# A helical minibinder against DNA polymerase III subunit chi

The starting design was a 70-residue minibinder that laid its third and fourth helices against DNA polymerase III subunit chi from Rhodobacterales. Nothing was measured in a laboratory: structures and outcomes alike were computed predictions.

Target sequence: MDILFYRLTSSSLEATVTTFAERTLQRGGRMIVRGTGAARLDQLDAHLWAYRDDSFLPHGRDGTHDAEQPVLLTTKAGRPNAAGTVLLVDGARFEADGIDELDRLALIFDGHDAEATQAAREDWKKVTETGQTAVFWAEEDGRWVEKARSG

Starting design: RSKKEILEEILEILAEVMRKLGFSEEEVKEFIKKFRKSAISIEKFLYEYAKNIEIATLKKLKELLRRYQE

This is the structural model for those sequences.
């Protein structure tokens, strides 16, 4: 499985997460958005409630109904909703445990944040050291473009 | 405002939405019973039927559901 690294420069995290969530639900899958801070996840949650007037994207913050959420926003480890897709956001780090149970793993980081970029470089190295292929995506002219692969 | 009061308002709106969509009274009763037991069933209904619901009504349902889940 390729491990995807998305460097945000012009797109927002909110728009990027929304696109991943829509595509995952369209395929009948489930998703986790794993971050590090409750405040940032609350911002993402607010966006998912409001981003489109004529649709609803089923989602929720972690709490008492985690196993039933199609898109679960959490700071906690694990996959209580049995998600096949995991997005690592807000400085959440790559961990090799359980990746063979996933269909997709993407790390999304702020390209304007030096600390986030350094953490992504460290995780890229960790991915390759575990024998996985890392794939780097960056924005060009409003489009996501594959820029590099490990190996 | 209590979570029970918010849920009852959601269910009243959903029942009317379902009647406008052509559901029978028997179907409305069955779905309302399911919705009372699971907020996820409400989310699934909204995901499936959002494009058939008036925009103002859908926005109100989303606002209430967000408050219900806080």
């Amino acid at each position: 499985m390729d491990i995807l690294f998305y460097r945000l420069t012009s797109s927002s995290l909110e728009a990027t997460v929304t696109t991943f969530a829509e595509r995952t639900l369209q395929r009948g899958g489930r998703m986790i958005v794993r971050g590090t801070g409750a405040a940032r996840l609350d911002q993402l949650d607010a966006h998912l409630w409001a981003y489109r007037d004529d649709s609803f994207l089923p989602h929720g913050r972690d709490g008492t109904h985690d196993a039933e959420q199609p898109v679960l926003l959490t700071t906690k480890a694990g996959r209580p909703n049995a998600a096949g897709t995991v997005l690592l956001v807000d400085g959440a780090r790559f961990e090799a445990d359980g990746i063979d149970e996933l269909d997709r793993l993407a790390l999304i980081f702020d390209g304007h944040d030096a600390e986030a970029t350094q953490a992504a470089r460290e995780d890229w190295k960790k991915v390759t050291e575990t024998g996985q292929t890392a794939v780097f995506w960056a924005e060009e002219d409003g489009r996501w473009v594959e820029k590099a692969r490990s190996g | 405002r209590s979570k029970k009061e918010i849920l009852e308002e959601i269910l009243e709106i959903l029942a009317e939405v379902m009647r406008k969509l052509g559901f029978s009274e028997e179907e409305v009763k069955e779905f309302i019973k399911k919705f009372r037991k699971s907020a996820i069933s409400i989310e699934k209904f909204l995901y499936e039927y959002a494009k058939n619901i008036e925009i103002a009504t859908l926005k109100k349902l989303k606002e209430l559901l967000r408050r219900y889940q806080e």

Helix 3 lay across the target's Leu25, Phe56 and Pro58, while helix 4 covered its Trp49. Both met the target's acidic loop around Asp53, Asp54 and Ser55. Each candidate was built from, and compared with, the working design, meaning the best design so far.

## Y47L/K62L

The binder's Tyr47 touched target Leu25, Phe56 and Pro58. Its Lys62 lay against target Trp49 and Phe56 and hydrogen-bonded to the backbone of Trp49, Arg52 and Ser55. Carrying Y47L/K62L, the binder was greatly impaired in predicted binding. No reliable pose emerged. Leucine supplies neither an aromatic ring nor side-chain hydrogen bonds, but the two losses could not be separated.

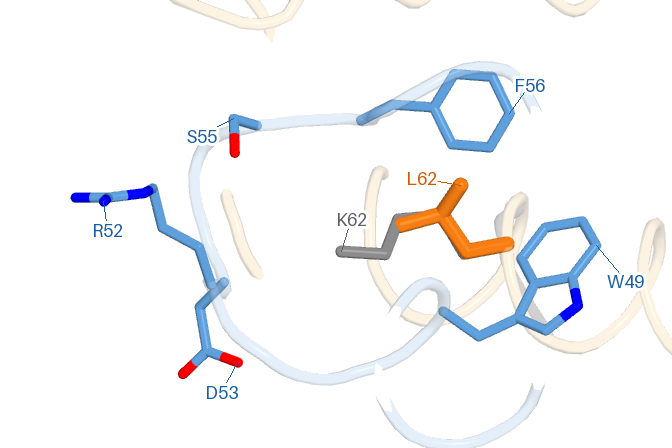
K62L overlaid on the earlier pose near target Trp49, Arg52 and Ser55, with the old side chain gray, the new orange and target residues blue. Only one of the repeated predictions is pictured each time, with dashes for its possible hydrogen bonds; only those that persist from model to model count as bonds in the text.

## E43Q/L58Y

The binder's Glu43 rested on target Phe56, and its Leu58 on target Asp54 and Ser55. Swapped into the working design, E43Q/L58Y weakened predicted binding. The glutamine touched target Trp49, Phe56 and Pro58 and hydrogen-bonded to the His59 backbone, while the tyrosine added Phe56. However, binder Tyr47, Lys62 and Arg66 lost some packing, suggesting that the bulkier ring disturbed the surrounding fit.

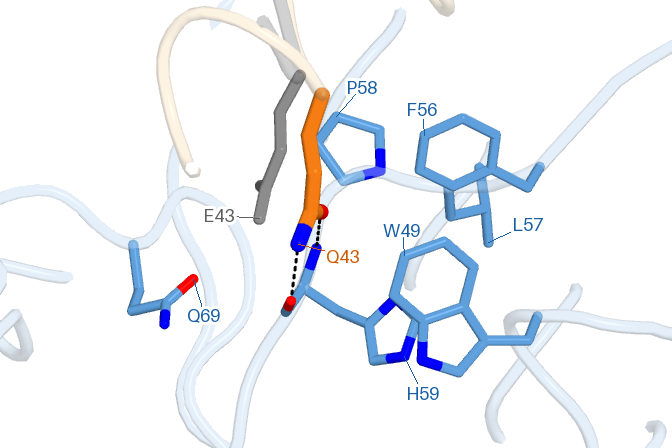
E43Q with target Trp49, Phe56, Pro58 and His59.

## L46H/R66I

The binder's Leu46 met target Phe56, and its Arg66 lay along target Ala46 and Trp49. L46H/R66I was classed as strongly reducing predicted affinity. The binder could not be placed with confidence. A polar histidine may have suited the phenyl ring poorly, or isoleucine may have lacked arginine's reach.

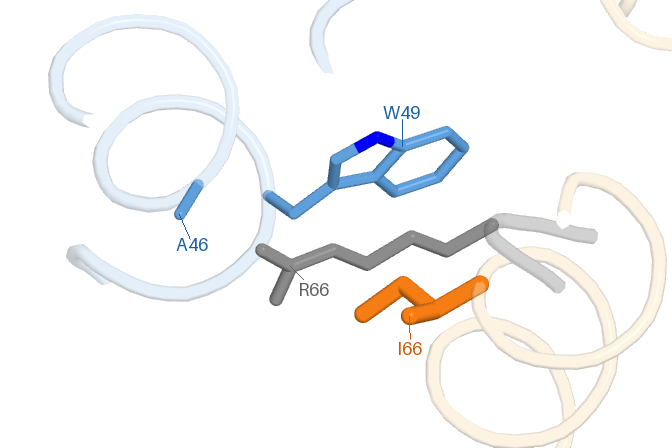
R66I with target Ala46 and Trp49.

## K51T/L65W

The binder's Lys51 formed a salt bridge with target Asp54, and its Leu65 touched target Trp49. By prediction, K51T/L65W severely impaired recognition of the target. Threonine only grazed the aspartate, while tryptophan spanned target Trp49 and Phe56. The added aromatic surface apparently failed to repay the lost charge pair and the packing lost at binder Ile40, Tyr47 and Arg66.

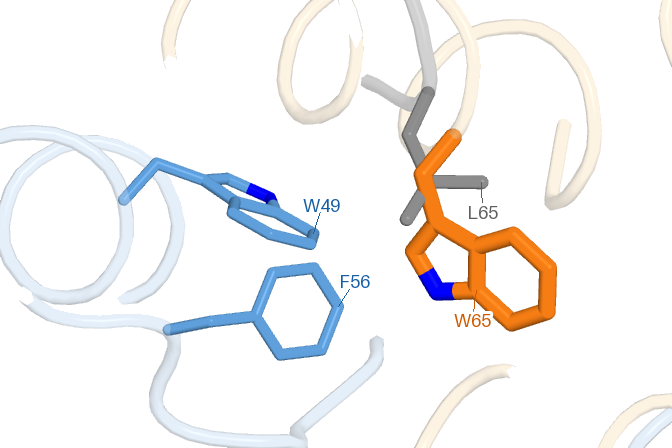
L65W with target Trp49 and Phe56.

## L46R/Y47H/R66V

The binder's Leu46 and Tyr47 shared target Phe56, and its Arg66 covered target Ala46 and Trp49. The complex bearing L46R/Y47H/R66V was predicted to be far looser than with the working design. Its geometry was uncertain, but placing charged and polar groups against a hydrophobic patch was a plausible cost.

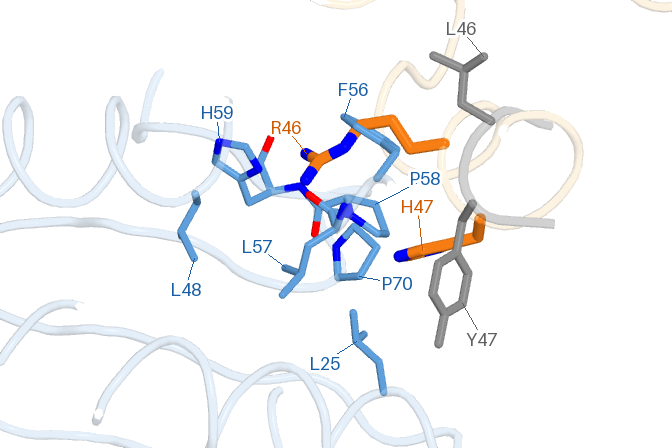
Y47H and L46R overlaid on the earlier pose near target Leu25, Phe56 and Pro58.

## Y47F/L65E/R66E

The binder's Tyr47 lay on the patch around target Pro58, and its Leu65 and Arg66 both touched target Trp49. With Y47F/L65E/R66E in place, the binder fell far below the working design in predicted binding. No dependable arrangement was found. Glutamates beside an indole and near an acidic loop seemed a likelier cause than the missing hydroxyl, though neither was tested alone.

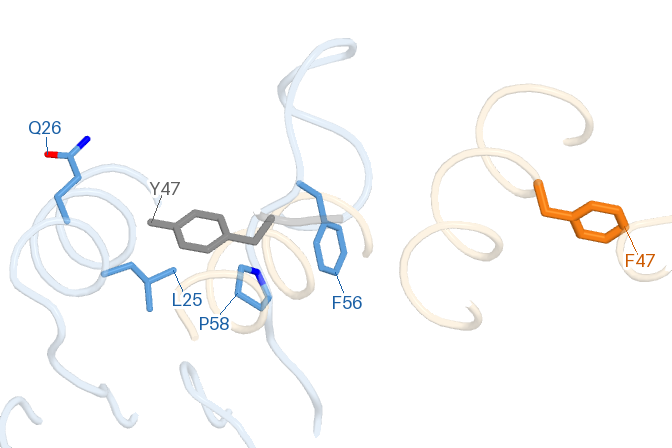
Y47F overlaid on the earlier pose near target Leu25, Phe56 and Pro58.

## K59R/L65I

The binder's Lys59 touched target Asp53, and its Leu65 target Trp49. Carrying K59R/L65I, the binder was expected to bind less well than the working design. Arginine formed a salt bridge with the aspartate, and isoleucine added target Phe56, which binder Tyr47 released. These mostly favorable-looking contacts did not explain the decline.

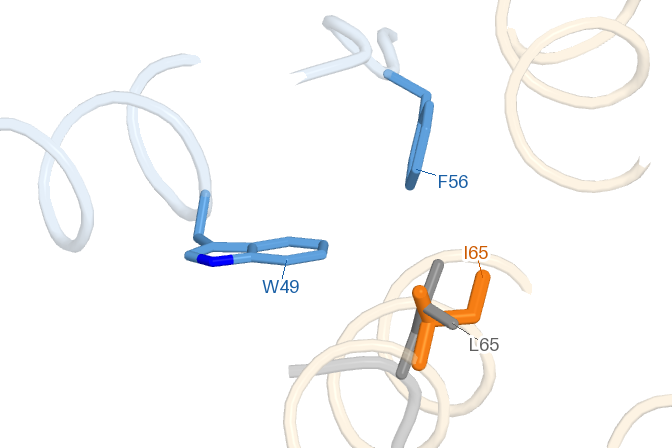
L65I with target Trp49 and Phe56.

## L58Y/L65N/Q69N

The binder's Leu58 sat against target Asp54 and Ser55, while its Leu65 and, faintly, its Gln69 met target Trp49. Introduced into the working design, L58Y/L65N/Q69N sharply weakened predicted binding. The pose was unresolved. Extra bulk at the loop and lost hydrophobic cover for the indole may both have contributed.

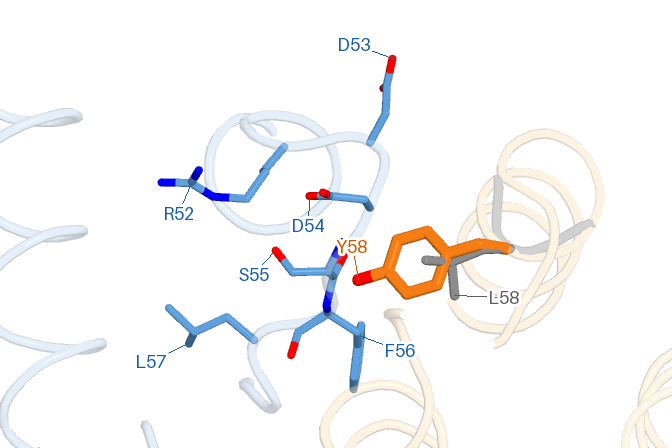
L58Y overlaid on the earlier pose near target Asp54, Ser55 and Phe56.

## L65A/R66F

The binder's Leu65 and Arg66 shared target Trp49, with the arginine also reaching target Ala46. L65A/R66F ranked as a large loss of predicted affinity. Both new residues still met the indole, and phenylalanine added target Asp45. Binder Tyr47, however, left target Leu25 and Phe56, so reshaping helix 4 may have unsettled helix 3.

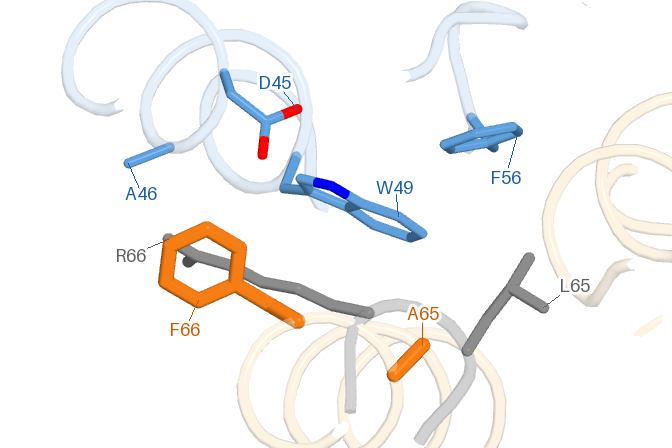
R66F and L65A with target Asp45, Ala46, Trp49 and Phe56.

## E43N/R66F

The binder's Glu43 touched target Phe56, and its Arg66 target Ala46 and Trp49. As modelled, E43N/R66F impaired recognition. Both replacements kept those partners, although binder Tyr47 lost target Phe56. The contacts offered no clear cause.

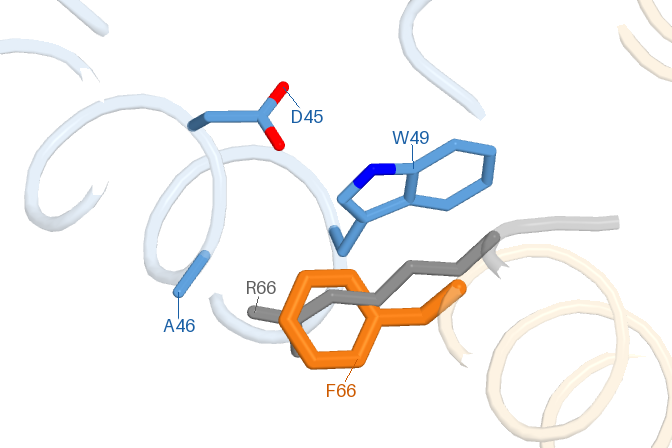
R66F with target Asp45, Ala46 and Trp49.

## L46F/Y47V

The binder's Leu46 met target Phe56, and its Tyr47 spanned target Leu25, Phe56 and Pro58. The L46F/Y47V complex was computed to be looser than that of the working design. Phenylalanine kept the leucine's partner, but valine touched only target Leu25 and Gln26, and binder Glu43 left Phe56 to pair with target Arg30. Valine was perhaps too short to cover the patch.

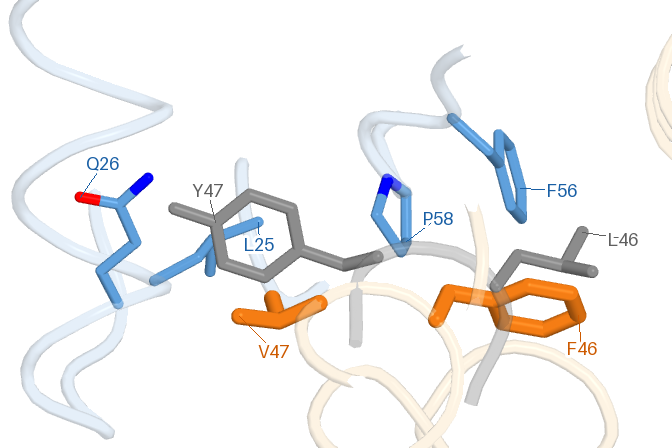
Y47V and L46F near target Leu25, Gln26 and Phe56, with the old binder overlaid on the new pose.

## L46V/K62G/L65K

The binder's Leu46, Lys62 and Leu65 together covered target Phe56 and Trp49, with the lysine also bonding to the target backbone. With L46V/K62G/L65K in place, the binder greatly underperformed the working design in the prediction. No trustworthy pose resulted. Glycine removes all side-chain packing and tends to destabilize helices, which may have compounded the loss of both leucines.

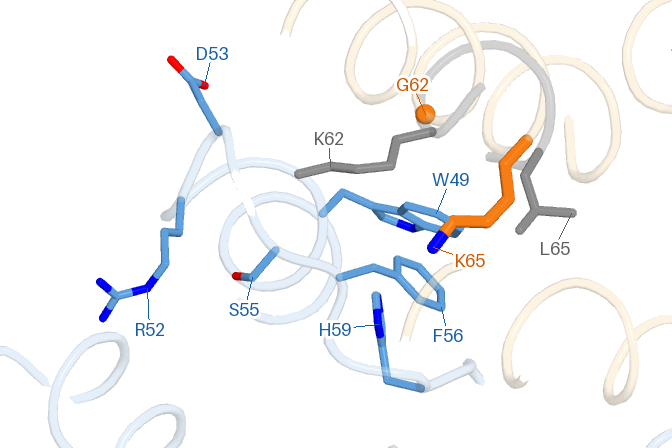
K62G and L65K overlaid on the earlier pose near target Trp49, Arg52, Ser55 and Phe56.

## E43Q/E70Q

The binder's Glu43 lay against target Phe56, while its terminal Glu70 had no lasting target contact. Carrying E43Q/E70Q, the binder was improved in predicted binding and became the working design. Its Gln43 kept the packing and added a hydrogen bond to the backbone of target His59; its Gln70 remained free.

An amide can donate a hydrogen bond where a carboxylate cannot, a plausible source of the gain, although shedding negative charge at either site may have helped. The same bond had appeared in E43Q/L58Y, pointing to tyrosine as that candidate's likely burden.

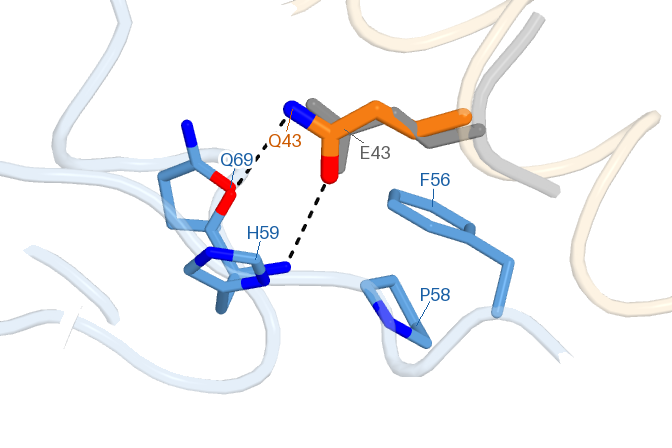
E43Q with target Phe56, Pro58 and His59.

## Q43R/L46M/K59S

The binder's Gln43 bonded to target His59, its Leu46 touched target Phe56, and its Lys59 met target Asp53. Swapped into the working design, Q43R/L46M/K59S severely impaired modelled binding. The binder found no convincing placement. Arginine may have fitted the glutamine's site poorly, while serine removed a positive charge beside the acidic loop.

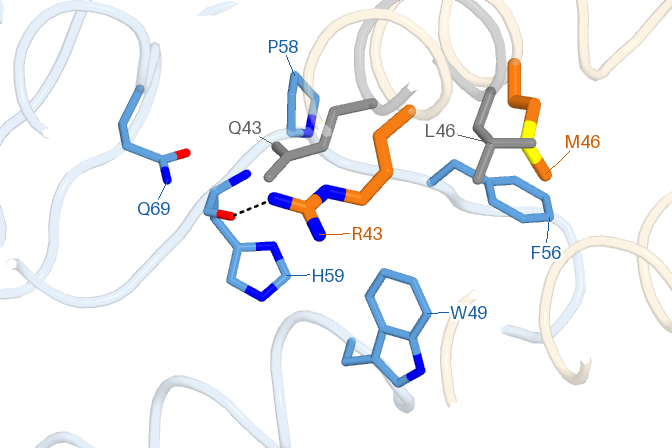
Q43R and L46M with target Trp49, Phe56 and His59.

## L58P/Q69L

The binder's Leu58 rested on target Asp54 and Ser55, and its Gln69 brushed target Trp49. L58P/Q69L was classed as greatly lowering predicted affinity. The binder shifted: proline met target Asp53, while leucine touched target Trp49 and His65, with a backbone hydrogen bond to the latter. Binder Ala50 and Lys59 lost their loop contacts, possibly because proline distorted helix 4.

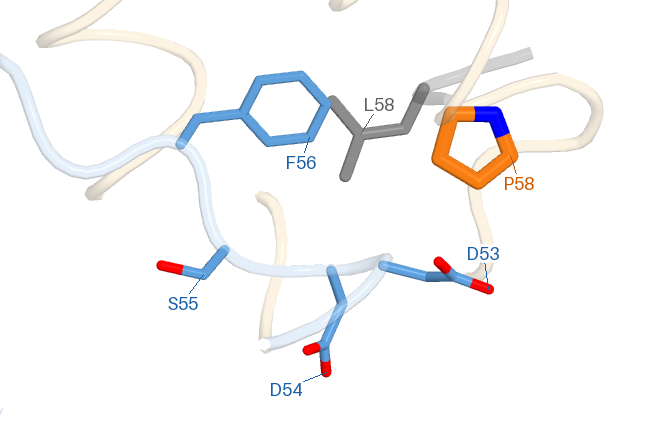
L58P with target Asp53, Asp54 and Ser55.

## A39P/K62V

The binder's Ala39 had no stable partner, whereas its Lys62 bonded to the backbone of target Trp49, Arg52 and Ser55. By prediction, A39P/K62V enhanced recognition, and both changes were carried forward. Valine gave up those bonds but stayed against target Trp49 and Phe56. Proline met target His65, binder Ser38 hydrogen-bonded to target Glu68, and binder Gln43 reached target Pro58.

Proline is generally tolerated at the start of a helix, where this one sat, and the gains around it may have outweighed the lost bonds. Lysine was evidently not indispensable at binder position 62.

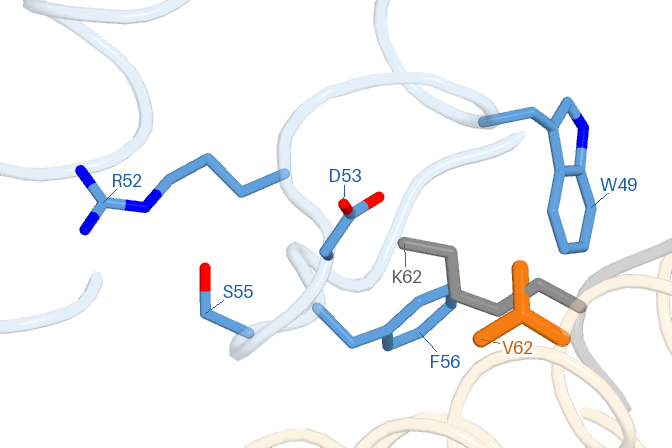
K62V with target Trp49, Arg52, Ser55 and Phe56.

## Q43K/R66Y

The binder's Gln43 now touched target Phe56 and Pro58 and bonded to His59, while its Arg66 lay on target Trp49. The complex bearing Q43K/R66Y was expected to be much looser than with the working design. Its arrangement remained undefined. The result echoed earlier losses involving a positive residue at binder position 43 or a ring at 66, without isolating either.

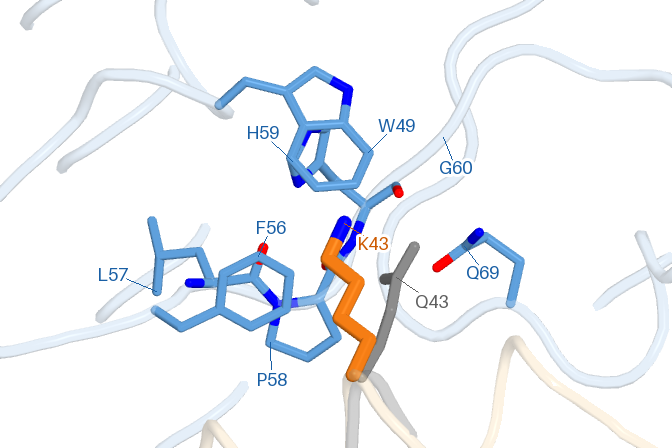
Q43K overlaid on the earlier pose near target Phe56, Pro58 and His59.

## S41A/K44L/V62K

The binder's Ser41 made no persistent contact, and its Val62 touched target Trp49 and Phe56. Its Lys44 met target Pro70 and bonded to the Glu68 backbone, but sat near the like-charged target Arg30. With S41A/K44L/V62K in place, the binder outperformed the working design in predicted binding and replaced it.

Binder Ala41 stayed clear of the target, Leu44 settled on target Pro58, and the restored Lys62 regained its backbone hydrogen bonds. Relief of charge repulsion, new hydrophobic packing and the recovered bonds could each have contributed.

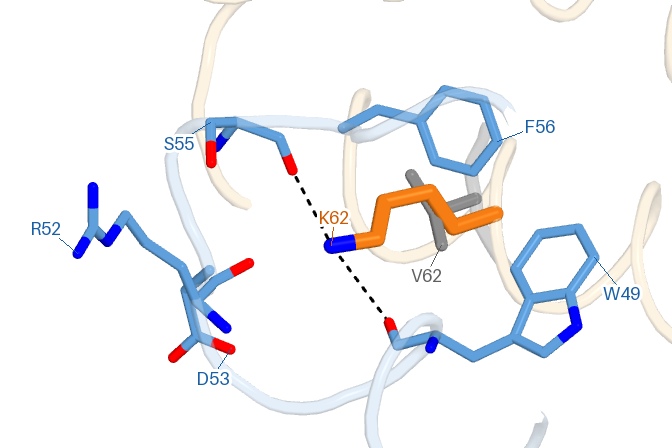
V62K with target Trp49, Arg52, Ser55 and Phe56.

## Y47L/K51R

The binder's Tyr47 bridged target Leu25 and Pro58, and its Lys51 paired with target Asp54. Carrying Y47L/K51R, the binder was weaker in predicted binding than the working design. Leucine retained only the proline contact, and arginine scarcely met the aspartate. Preserving hydrophobicity and charge was apparently insufficient without the same side-chain shapes.

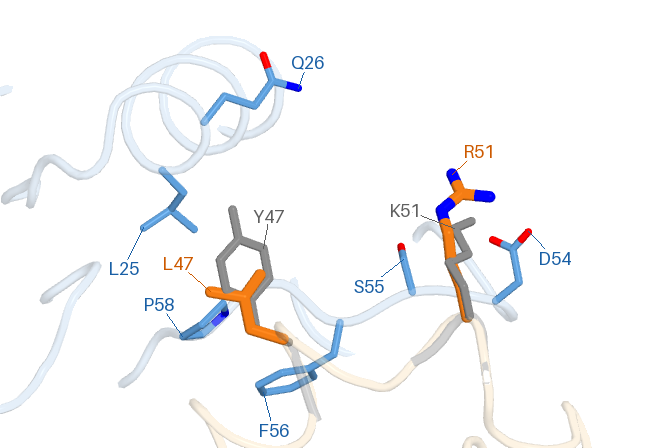
Y47L and K51R with target Leu25, Asp54 and Pro58.

## The resulting design and its interface

The best design overall came from the S41A/K44L/V62K candidate and differed from the start by A39P/S41A/E43Q/K44L/E70Q. Its predicted binding was far better than the starting design's, and its interface was modelled with confidence.

Final design: RSKKEILEEILEILAEVMRKLGFSEEEVKEFIKKFRKSPIAIQLFLYEYAKNIEIATLKKLKELLRRYQQ

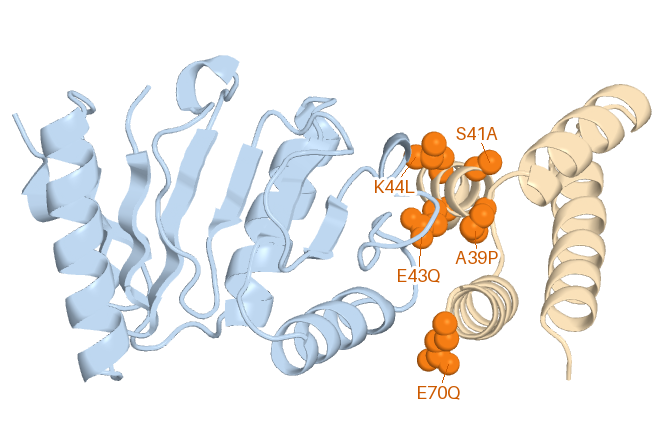
The whole final complex, with the target pale blue, the binder pale orange and side chains that differ from the start as orange spheres.

Because changes always came in groups, preferences at single positions remain inferences. On binder helix 3, the predictions favored hydrophobic cover for the target's Leu25, Phe56 and Pro58, supplied by leucines at 44 and 46 and tyrosine at 47. They also favored a neutral glutamine at 43, able to bond to the backbone of target His59, and proline at 39 against target His65.

At the target's acidic loop, they favored binder lysines at 51 and 59, paired with target Asp54 and Asp53 respectively, and leucine at 58. Around target Trp49, they favored binder Leu65, Arg66 and Lys62, the last combining aliphatic packing with hydrogen bonds to the target backbone, although valine was tolerated there alongside A39P.

The predictions disfavored candidates with proline or tyrosine at binder position 58, polar residues at 46 or 65, smaller residues at 47, positive charge at 43, or replacements for Lys51 or Arg66. Extra contacts were no guarantee of improvement: the favored design added to helix 3 while keeping the original side chains that faced the target's Trp49 and acidic loop.